A charged protein surface is a difficult site for a binder, because charged side chains are well solvated in water and any pairing across the interface must repay the cost of displacing it. The target here was a CARD domain-containing protein from Percomorphaceae, with a site rich in lysine and arginine, and the binder was a 90-residue minibinder.

Target sequence: ELKSKGKENKQKDKNIHFVECHRAALINRVSETGAILDKLREKDLISDENYDNVRGFKTTRNQMREILKIVTTKKGKDALYEILKGMKSLRPLMSELQGSQ

Starting binder sequence: QKLSKKEKEKLYKELTIEFFEKQFPSEEKLNKSLRIMLKNSEATAKFVISFSSYAKEKLSNIDFDEEDEKDLFNVFWDKFDYEEDKALAQ

Modelled complex:
């Protein structure tokens, strides 16, 4: 975010990714963090070490927080968004969040 | 100016605390704003953009790369999450 502060690049500075602006909902309402981790590893978006470390957190809230700390690039955040969107159990949540944009 | 990783972490924590105190002069206003941001993605986005602008200004004179940006925002989100948990406990 700060690295893109070049001269008058307002669009990039003002664009907050879906997973960031809905951070609270993802942390508080997504329990399927194990499945998300599995899919992130399948896509080579997290290392085996990162996978194990996140799995070690006792709560899904803390696991989601750790996932968000790992997927910091736009590519990673887009992949997380697509994973969330594709999970049947999260359809009601995702429909709600997409409608509140 | 070159700062160690530990010096940068301390700076990012101090900067984040200062930002929250500046934005929310009382615990009541902080808790109210956090509860709003739970349900309002535009409010969350504006808050994050405000922090980003504040940080750009305060960190303009240090060596700051992509790893630093990751570290800074992890500190910011740790503070945000802590305050959110407190607000919800009330």
């Amino acid at each position: 975010e700060l690295k893109s502060k070049g001269k008058e690049n307002k669009q990039k500075d003002k664009n907050i990714h879906f997973v960031e602006c809905h951070r609270a909902a993802l942390i508080n309402r997504v329990s399927e963090t194990g499945a998300i981790l599995d899919k992130l590893r399948e896509k080579d978006l997290i290392s085996d070490e990162n996978y194990d470390n996140v799995r070690g957190f006792k709560t899904t809230r803390n696991q989601m927080r750790e996932i968000l700390k790992i997927v910091t690039t736009k590519k990673g955040k887009d992949a997380l968004y697509e994973i969330l969107k594709g999970m049947k159990s999260l359809r009601p949540l995702m429909s709600e969040l997409q409608g509140s944009q | 100016q070159k700062l160690s990783k530990k010096e940068k972490e301390k700076l990012y924590k101090e900067l984040t605390i200062e930002f929250f105190e500046k934005q929310f002069p009382s615990e009541e206003k902080l808790n109210k704003s956090l509860r709003i941001m739970l349900k309002n993605s535009e409010a969350t986005a504006k808050f994050v953009i405000s922090f980003s602008s504040y940080a750009k200004e305060k960190l303009s004179n240090i060596d700051f790369d992509e790893e630093d940006e990751k570290d800074l925002f992890n500190v910011f989100w740790d503070k945000f999450d802590y305050e959110e948990d407190k607000a919800l406990a009330q």

All structures and changes in binding were predicted by computation, and none was confirmed by measurement. At the start, binder helix 3 lay against target I16, C21 and H22. On helix 4, binder K70, N74 and W77 rested on target T72, K69 and R23, respectively, while binder D78, D81 and D85 formed salt bridges with the target's basic residues.

## Round 1: V48Y, S53D and K56Y

When V48Y, S53D and K56Y were tried together, predicted binding rose. Binder Y48 retained the valine's contact with target I16, and D53 formed a salt bridge with target K14 where serine had had no lasting partner. K56 had grazed target D13, whereas Y56 made no stable contact. The binder shifted, and its I49 left target I16. The new charge pair plausibly helped, although it was not tested alone. All three substitutions were carried forward.

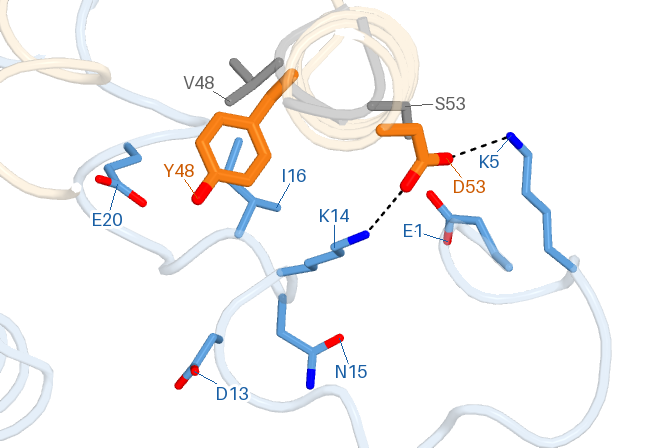
V48Y and S53D near target K14, I16 and E20, with old side chains in gray, new ones in orange and target residues in blue. The close-ups each come from a single predicted structure, whose polar contacts are dashed; the text goes by what most predictions agree on, which may be fewer bonds.

## Round 2: E69A and N74S

Our model suggested that E69A with N74S hindered recognition of the target. On helix 4, alanine removed a like charge from beside target D13, but S74 only brushed target K69, against which asparagine had packed. The binder moved, and its S41 gained a hydrogen bond to target H22. Lost packing may have outweighed these benefits. Neither substitution was kept.

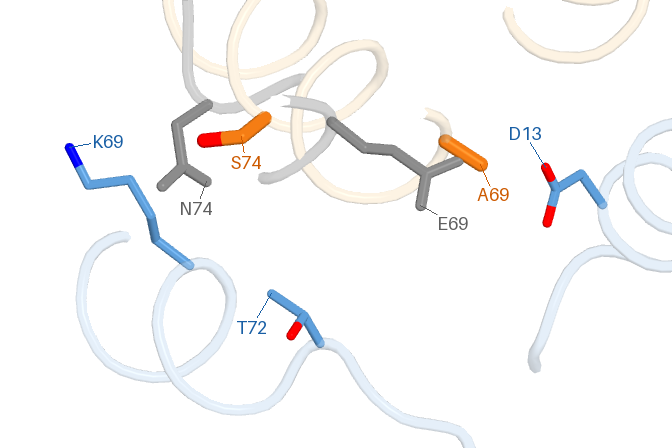
N74S and E69A with target D13, K69 and T72.

## Round 3: F80L and D81E

Were the binder to take on F80L and D81E, the predicted result would be a loss of binding. Neither residue at binder position 80 had a stable contact. D81 had paired with target R23 and R65; the longer E81 paired with R23 and K69 instead and approached target E66, a like charge. As the binder shifted, its D85 also lost the bridge to target R61. This suggested that reach mattered as well as charge, and the pair was discarded.

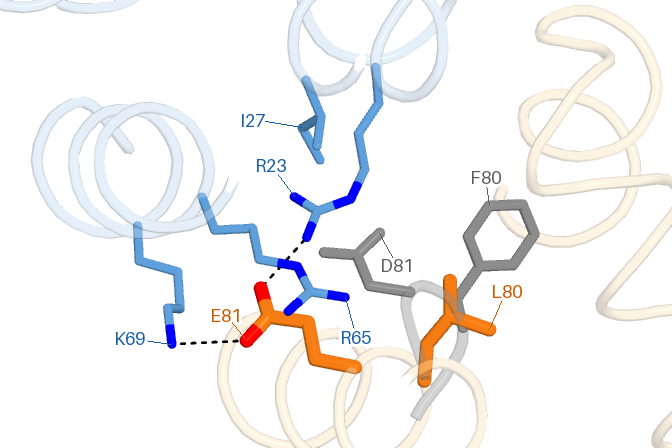
D81E and F80L with target R23, R65 and K69.

## Round 4: K10A

Against the target, K10A made for an essentially unchanged binder in the prediction. Neither lysine nor alanine at this helix 1 position engaged the target, which probably explained the indifference. K10 was retained.

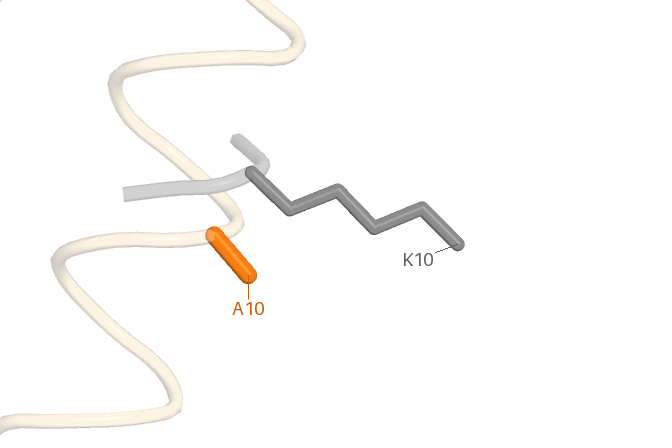
K10A, with no target residue close enough to be drawn.

## Round 5: Y48W and D78Y

The variant Y48W/D78Y was predicted to be strongly affinity-lowering. It could not be placed reliably on the target, so its contacts were unknown. Tryptophan added bulk where binder Y48 had met target I16, and tyrosine removed the charge that paired binder D78 with target K69. Either could have been responsible, and both were dropped.

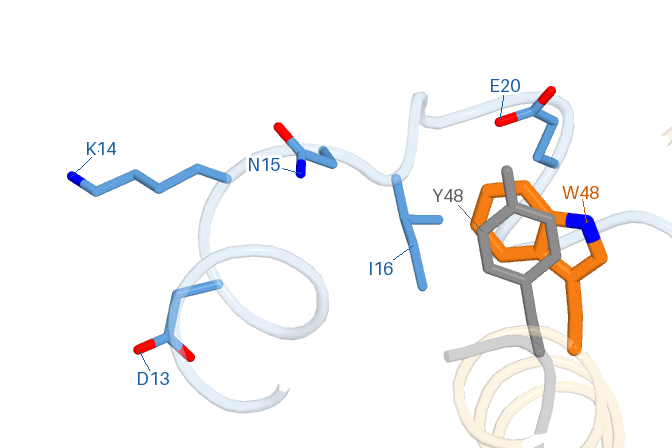
Y48W near target K14, I16 and E20.

## Round 6: K46H and W77R

With K46H and W77R, binding dropped sharply in the model. Again, no dependable arrangement emerged. Binder K46 had lacked a stable contact, but W77 had lain against target E20 and R23. Exchanging that broad ring for a positive charge near R23 seemed the likelier cause, though it was not isolated. The best design so far stood.

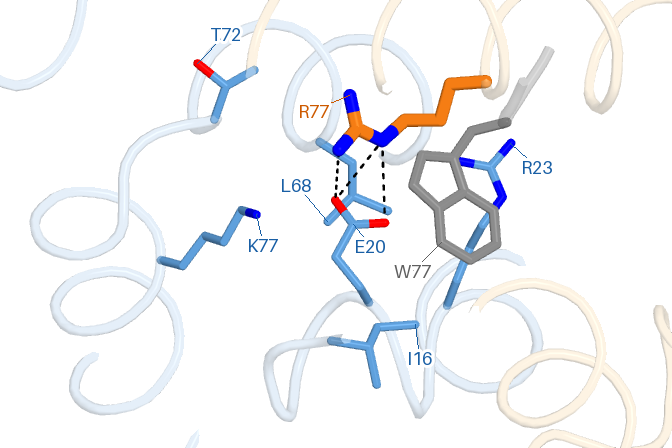
W77R near target E20, R23 and L68.

## Round 7: K70G

Our model suggested that K70G greatly enhanced recognition of the target. Binder K70 had packed against target T72, which glycine scarcely reached. The binder resettled, giving up the contact of its A45 with target I16 but gaining hydrogen bonds from its L38 backbone to target N28, its S41 to the target A25 backbone, and its E66 to the target K74 backbone. Removing a long, positive side chain beside a basic surface may have allowed a better fit. K70G was carried forward.

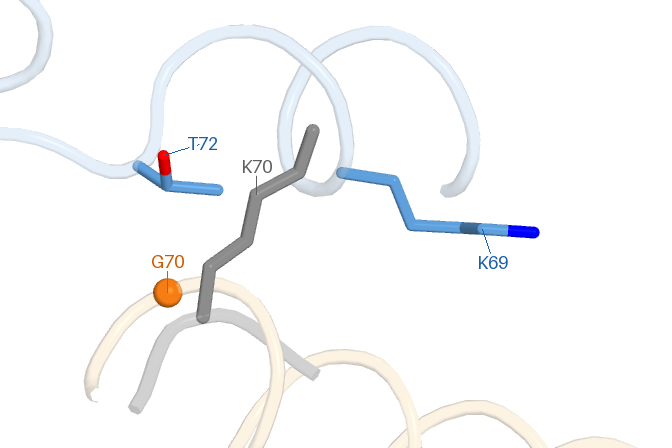
K70G with target K69 and T72.

## Round 8: Y48V and G70K

Reverting through Y48V and G70K would, by prediction, bring a large loss of binding. Binder Y48 now spanned target I16 and E20, but valine reached only I16. Lysine returned to target T72, and the shifted binder lost its hydrogen bonds to target N28 and A25. This agreed with round 7, although the valine's share was unresolved. Both reversions were rejected.

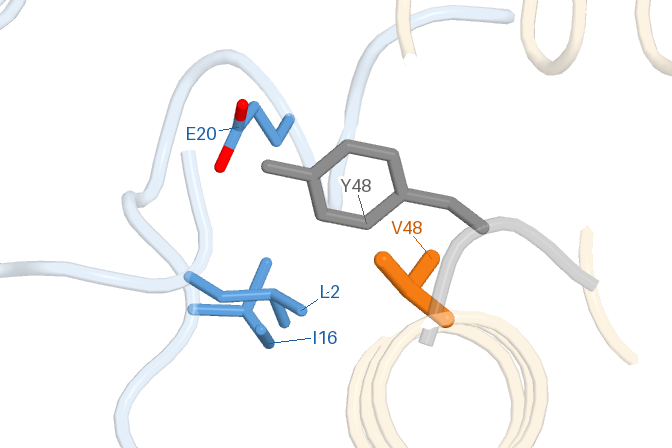
Y48V with target I16 and E20.

## Round 9: Y48H and F80L

Y48H with F80L made for a binder of about the same predicted strength. Like tyrosine, binder H48 covered target I16 and E20, suggesting that a smaller ring could serve. L80 gave up only the phenylalanine's marginal contact with target R23, and polar contacts elsewhere were both gained and lost. The pair was not adopted.

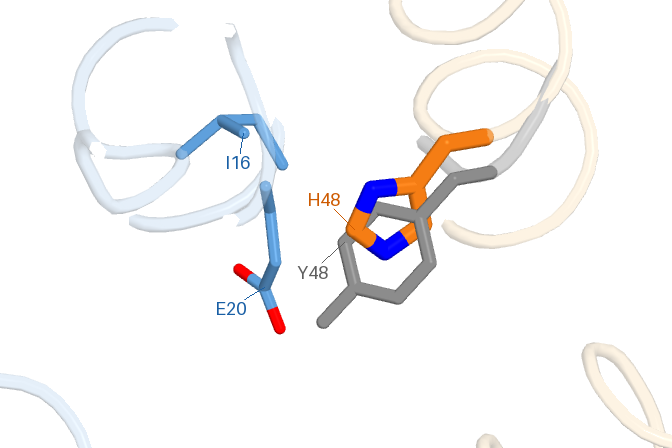
Y48H with target I16 and E20.

## Round 10: S41N and Y48V

The variant S41N/Y48V was classed computationally as strongly affinity-lowering. On helix 3, N41 kept the serine's hydrogen bond to the target A25 backbone and added packing on target H22 and A25. However, the binder shifted, and V48 held neither target I16 nor E20. The added packing apparently could not replace the ring's contacts, and the variant was set aside.

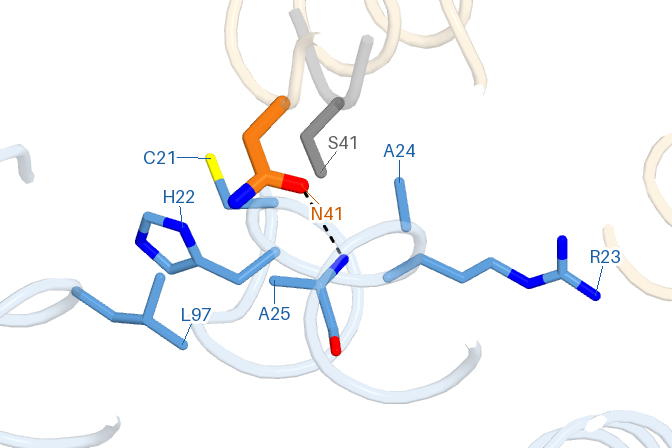
S41N with target C21, H22 and A25.

## Round 11: T44N, Y48V and Y56K

When T44N, Y48V and Y56K were tried, modelled binding dropped. Binder T44 had only grazed target A24, whereas N44 hydrogen-bonded to the target E20 backbone. Position 56 remained unengaged. V48 again lacked the ring's contact with E20, and the repositioned binder lost its bonds to target N28 and A25, which may explain the decline. None was kept.

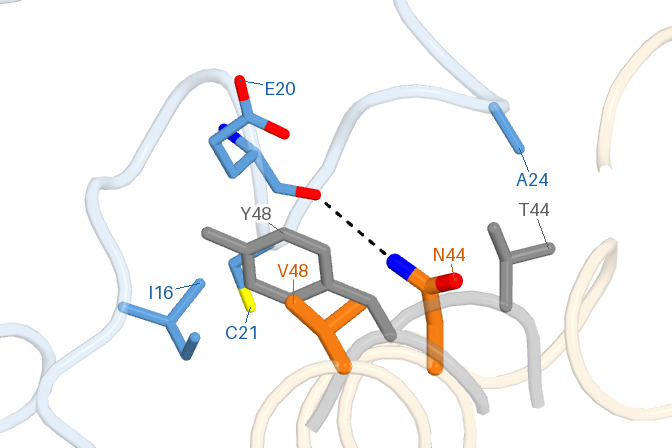
Y48V and T44N with target I16, E20, C21 and A24.

## Round 12: T44Q, E66Y and F80D

Our model suggested that T44Q, E66Y and F80D severely hindered recognition. No reliable complex was obtained. Binder T44 and F80 had made only marginal contacts, whereas binder E66 had packed on target T73 and hydrogen-bonded to the target K74 backbone. Tyrosine may have disrupted that fit, but the cause remained uncertain. All three were discarded.

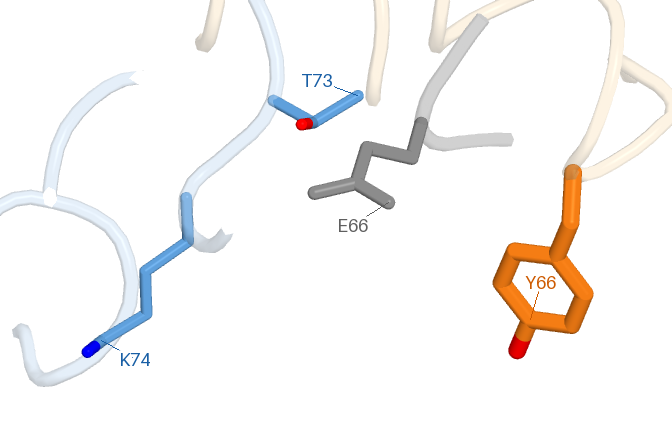
E66Y beside target T73 and K74, with the variant laid onto the earlier design's pose.

## Round 13: E42Y and F76M

Were the binder to take on E42Y and F76M, the expected result would be improved binding. Neither position, on helices 3 and 4 respectively, held a stable target contact before or after, so direct contacts did not explain the gain. The binder shifted, exchanging its bonds to target N28 and A25 for hydrogen bonds from S41 to target H22 and the C21 backbone, and its A45 regained target I16. Both substitutions were carried forward.

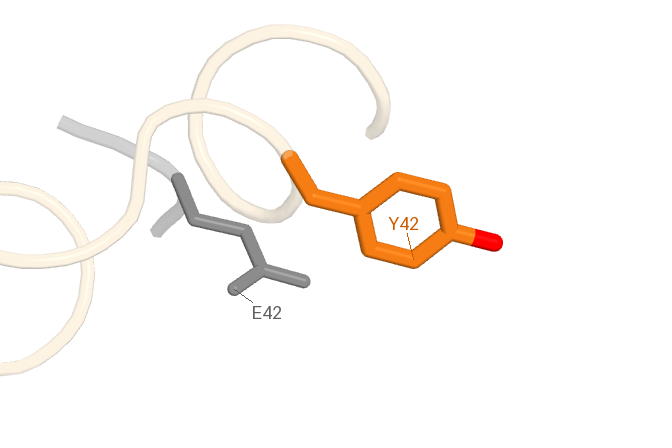
E42Y, with no target residue close enough to be drawn.

## Round 14: I49A and G70S

Against the target, I49A with G70S made for a worse binder in the prediction. A49 lost the isoleucine's faint contact with target K14. Unlike glycine, S70 packed on and hydrogen-bonded to target T72, yet binder S41 lost both hydrogen bonds and A45 left target I16. Even a small side chain at position 70 may have been costly, though I49A could also have contributed. Neither was retained.

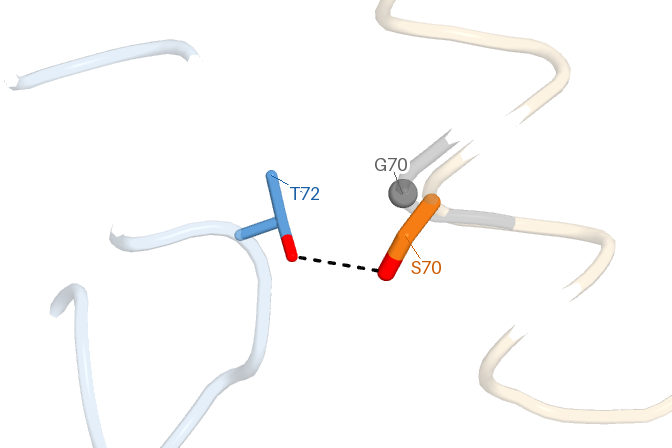
G70S with target T72.

## Round 15: Y48R and D85E

The variant Y48R/D85E was predicted to be affinity-lowering. Binder R48 kept the tyrosine's packing and added a salt bridge to target E20, but approached the like-charged target K77. E85 preserved the aspartate's bridges to target R61 and R65. The binder shifted, and its S41 and E66 lost their hydrogen bonds, so the new charge pair apparently did not cover its costs. The best design so far was unchanged.

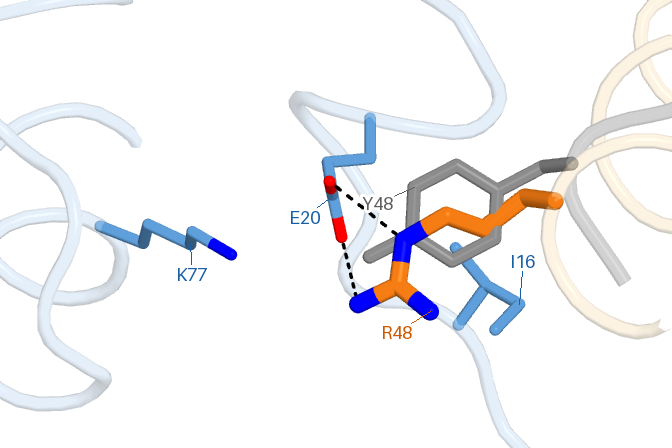
Y48R with target I16, E20 and K77.

## Round 16: K32R and N40S

With K32R and N40S, binding held about steady in the model. These binder positions, in helix 2 and a loop, did not engage the target before or after, consistent with the neutral result. Neither was adopted.

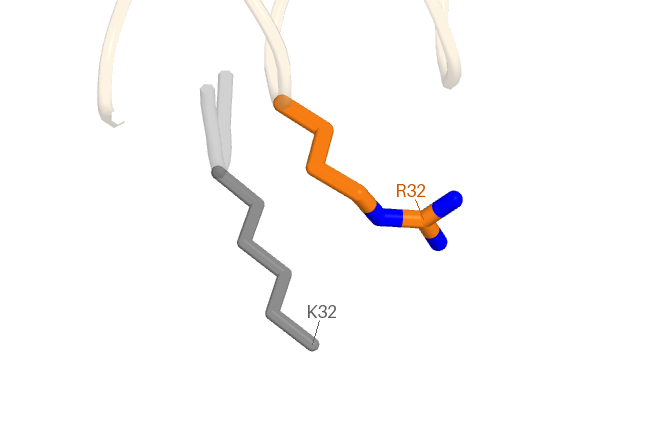
K32R, with no target residue close enough to be drawn.

## Final design and site preferences

The best design overall came from round 13 and carried E42Y, V48Y, S53D, K56Y, K70G and F76M. It was predicted to bind far better than the starting design, with a confidently modelled interface.

Final binder sequence: QKLSKKEKEKLYKELTIEFFEKQFPSEEKLNKSLRIMLKNSYATAKFYISFSDYAYEKLSNIDFDEEDEGDLFNVMWDKFDYEEDKALAQ

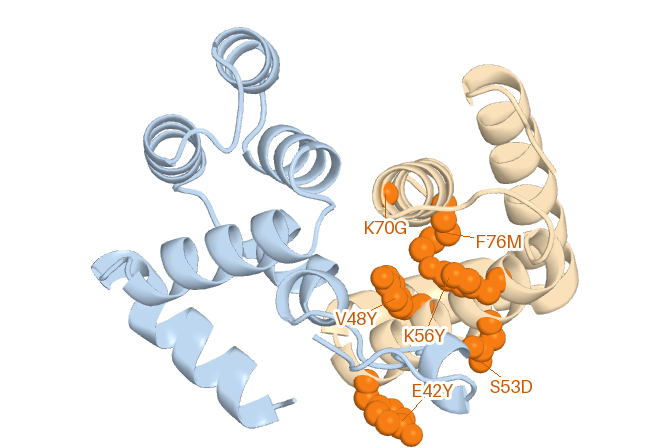
The final complex, with the target in pale blue, the binder in pale orange and side chains that differ from the start as orange spheres.

On binder helix 4, the predictions favored acidic side chains facing the target's basic patch: D78 against K69, D81 against R23 and R65, and E84 and D85 against R61 and R65. Beside these, binder W77 supplied a broad ring on target R23 and a hydrogen bond to E20, while binder N74 and E66 bonded to the target backbone at K69 and K74. The clearest preference was for glycine over lysine at binder position 70, opposite target T72.

On helix 3, they favored tyrosine, or possibly histidine, at position 48 across target I16 and E20, an acid at 53 for target K14, and the small residues S41, T44 and A45 against target H22, C21 and I16. They argued against valine, tryptophan or arginine at 48, serine at 70, shortening N74, lengthening D81, and replacing binder E66, W77 or D78, although each was tested only alongside other substitutions. Added contacts that came with a nearby like charge, or with lost hydrogen bonds elsewhere, often failed to improve predicted binding.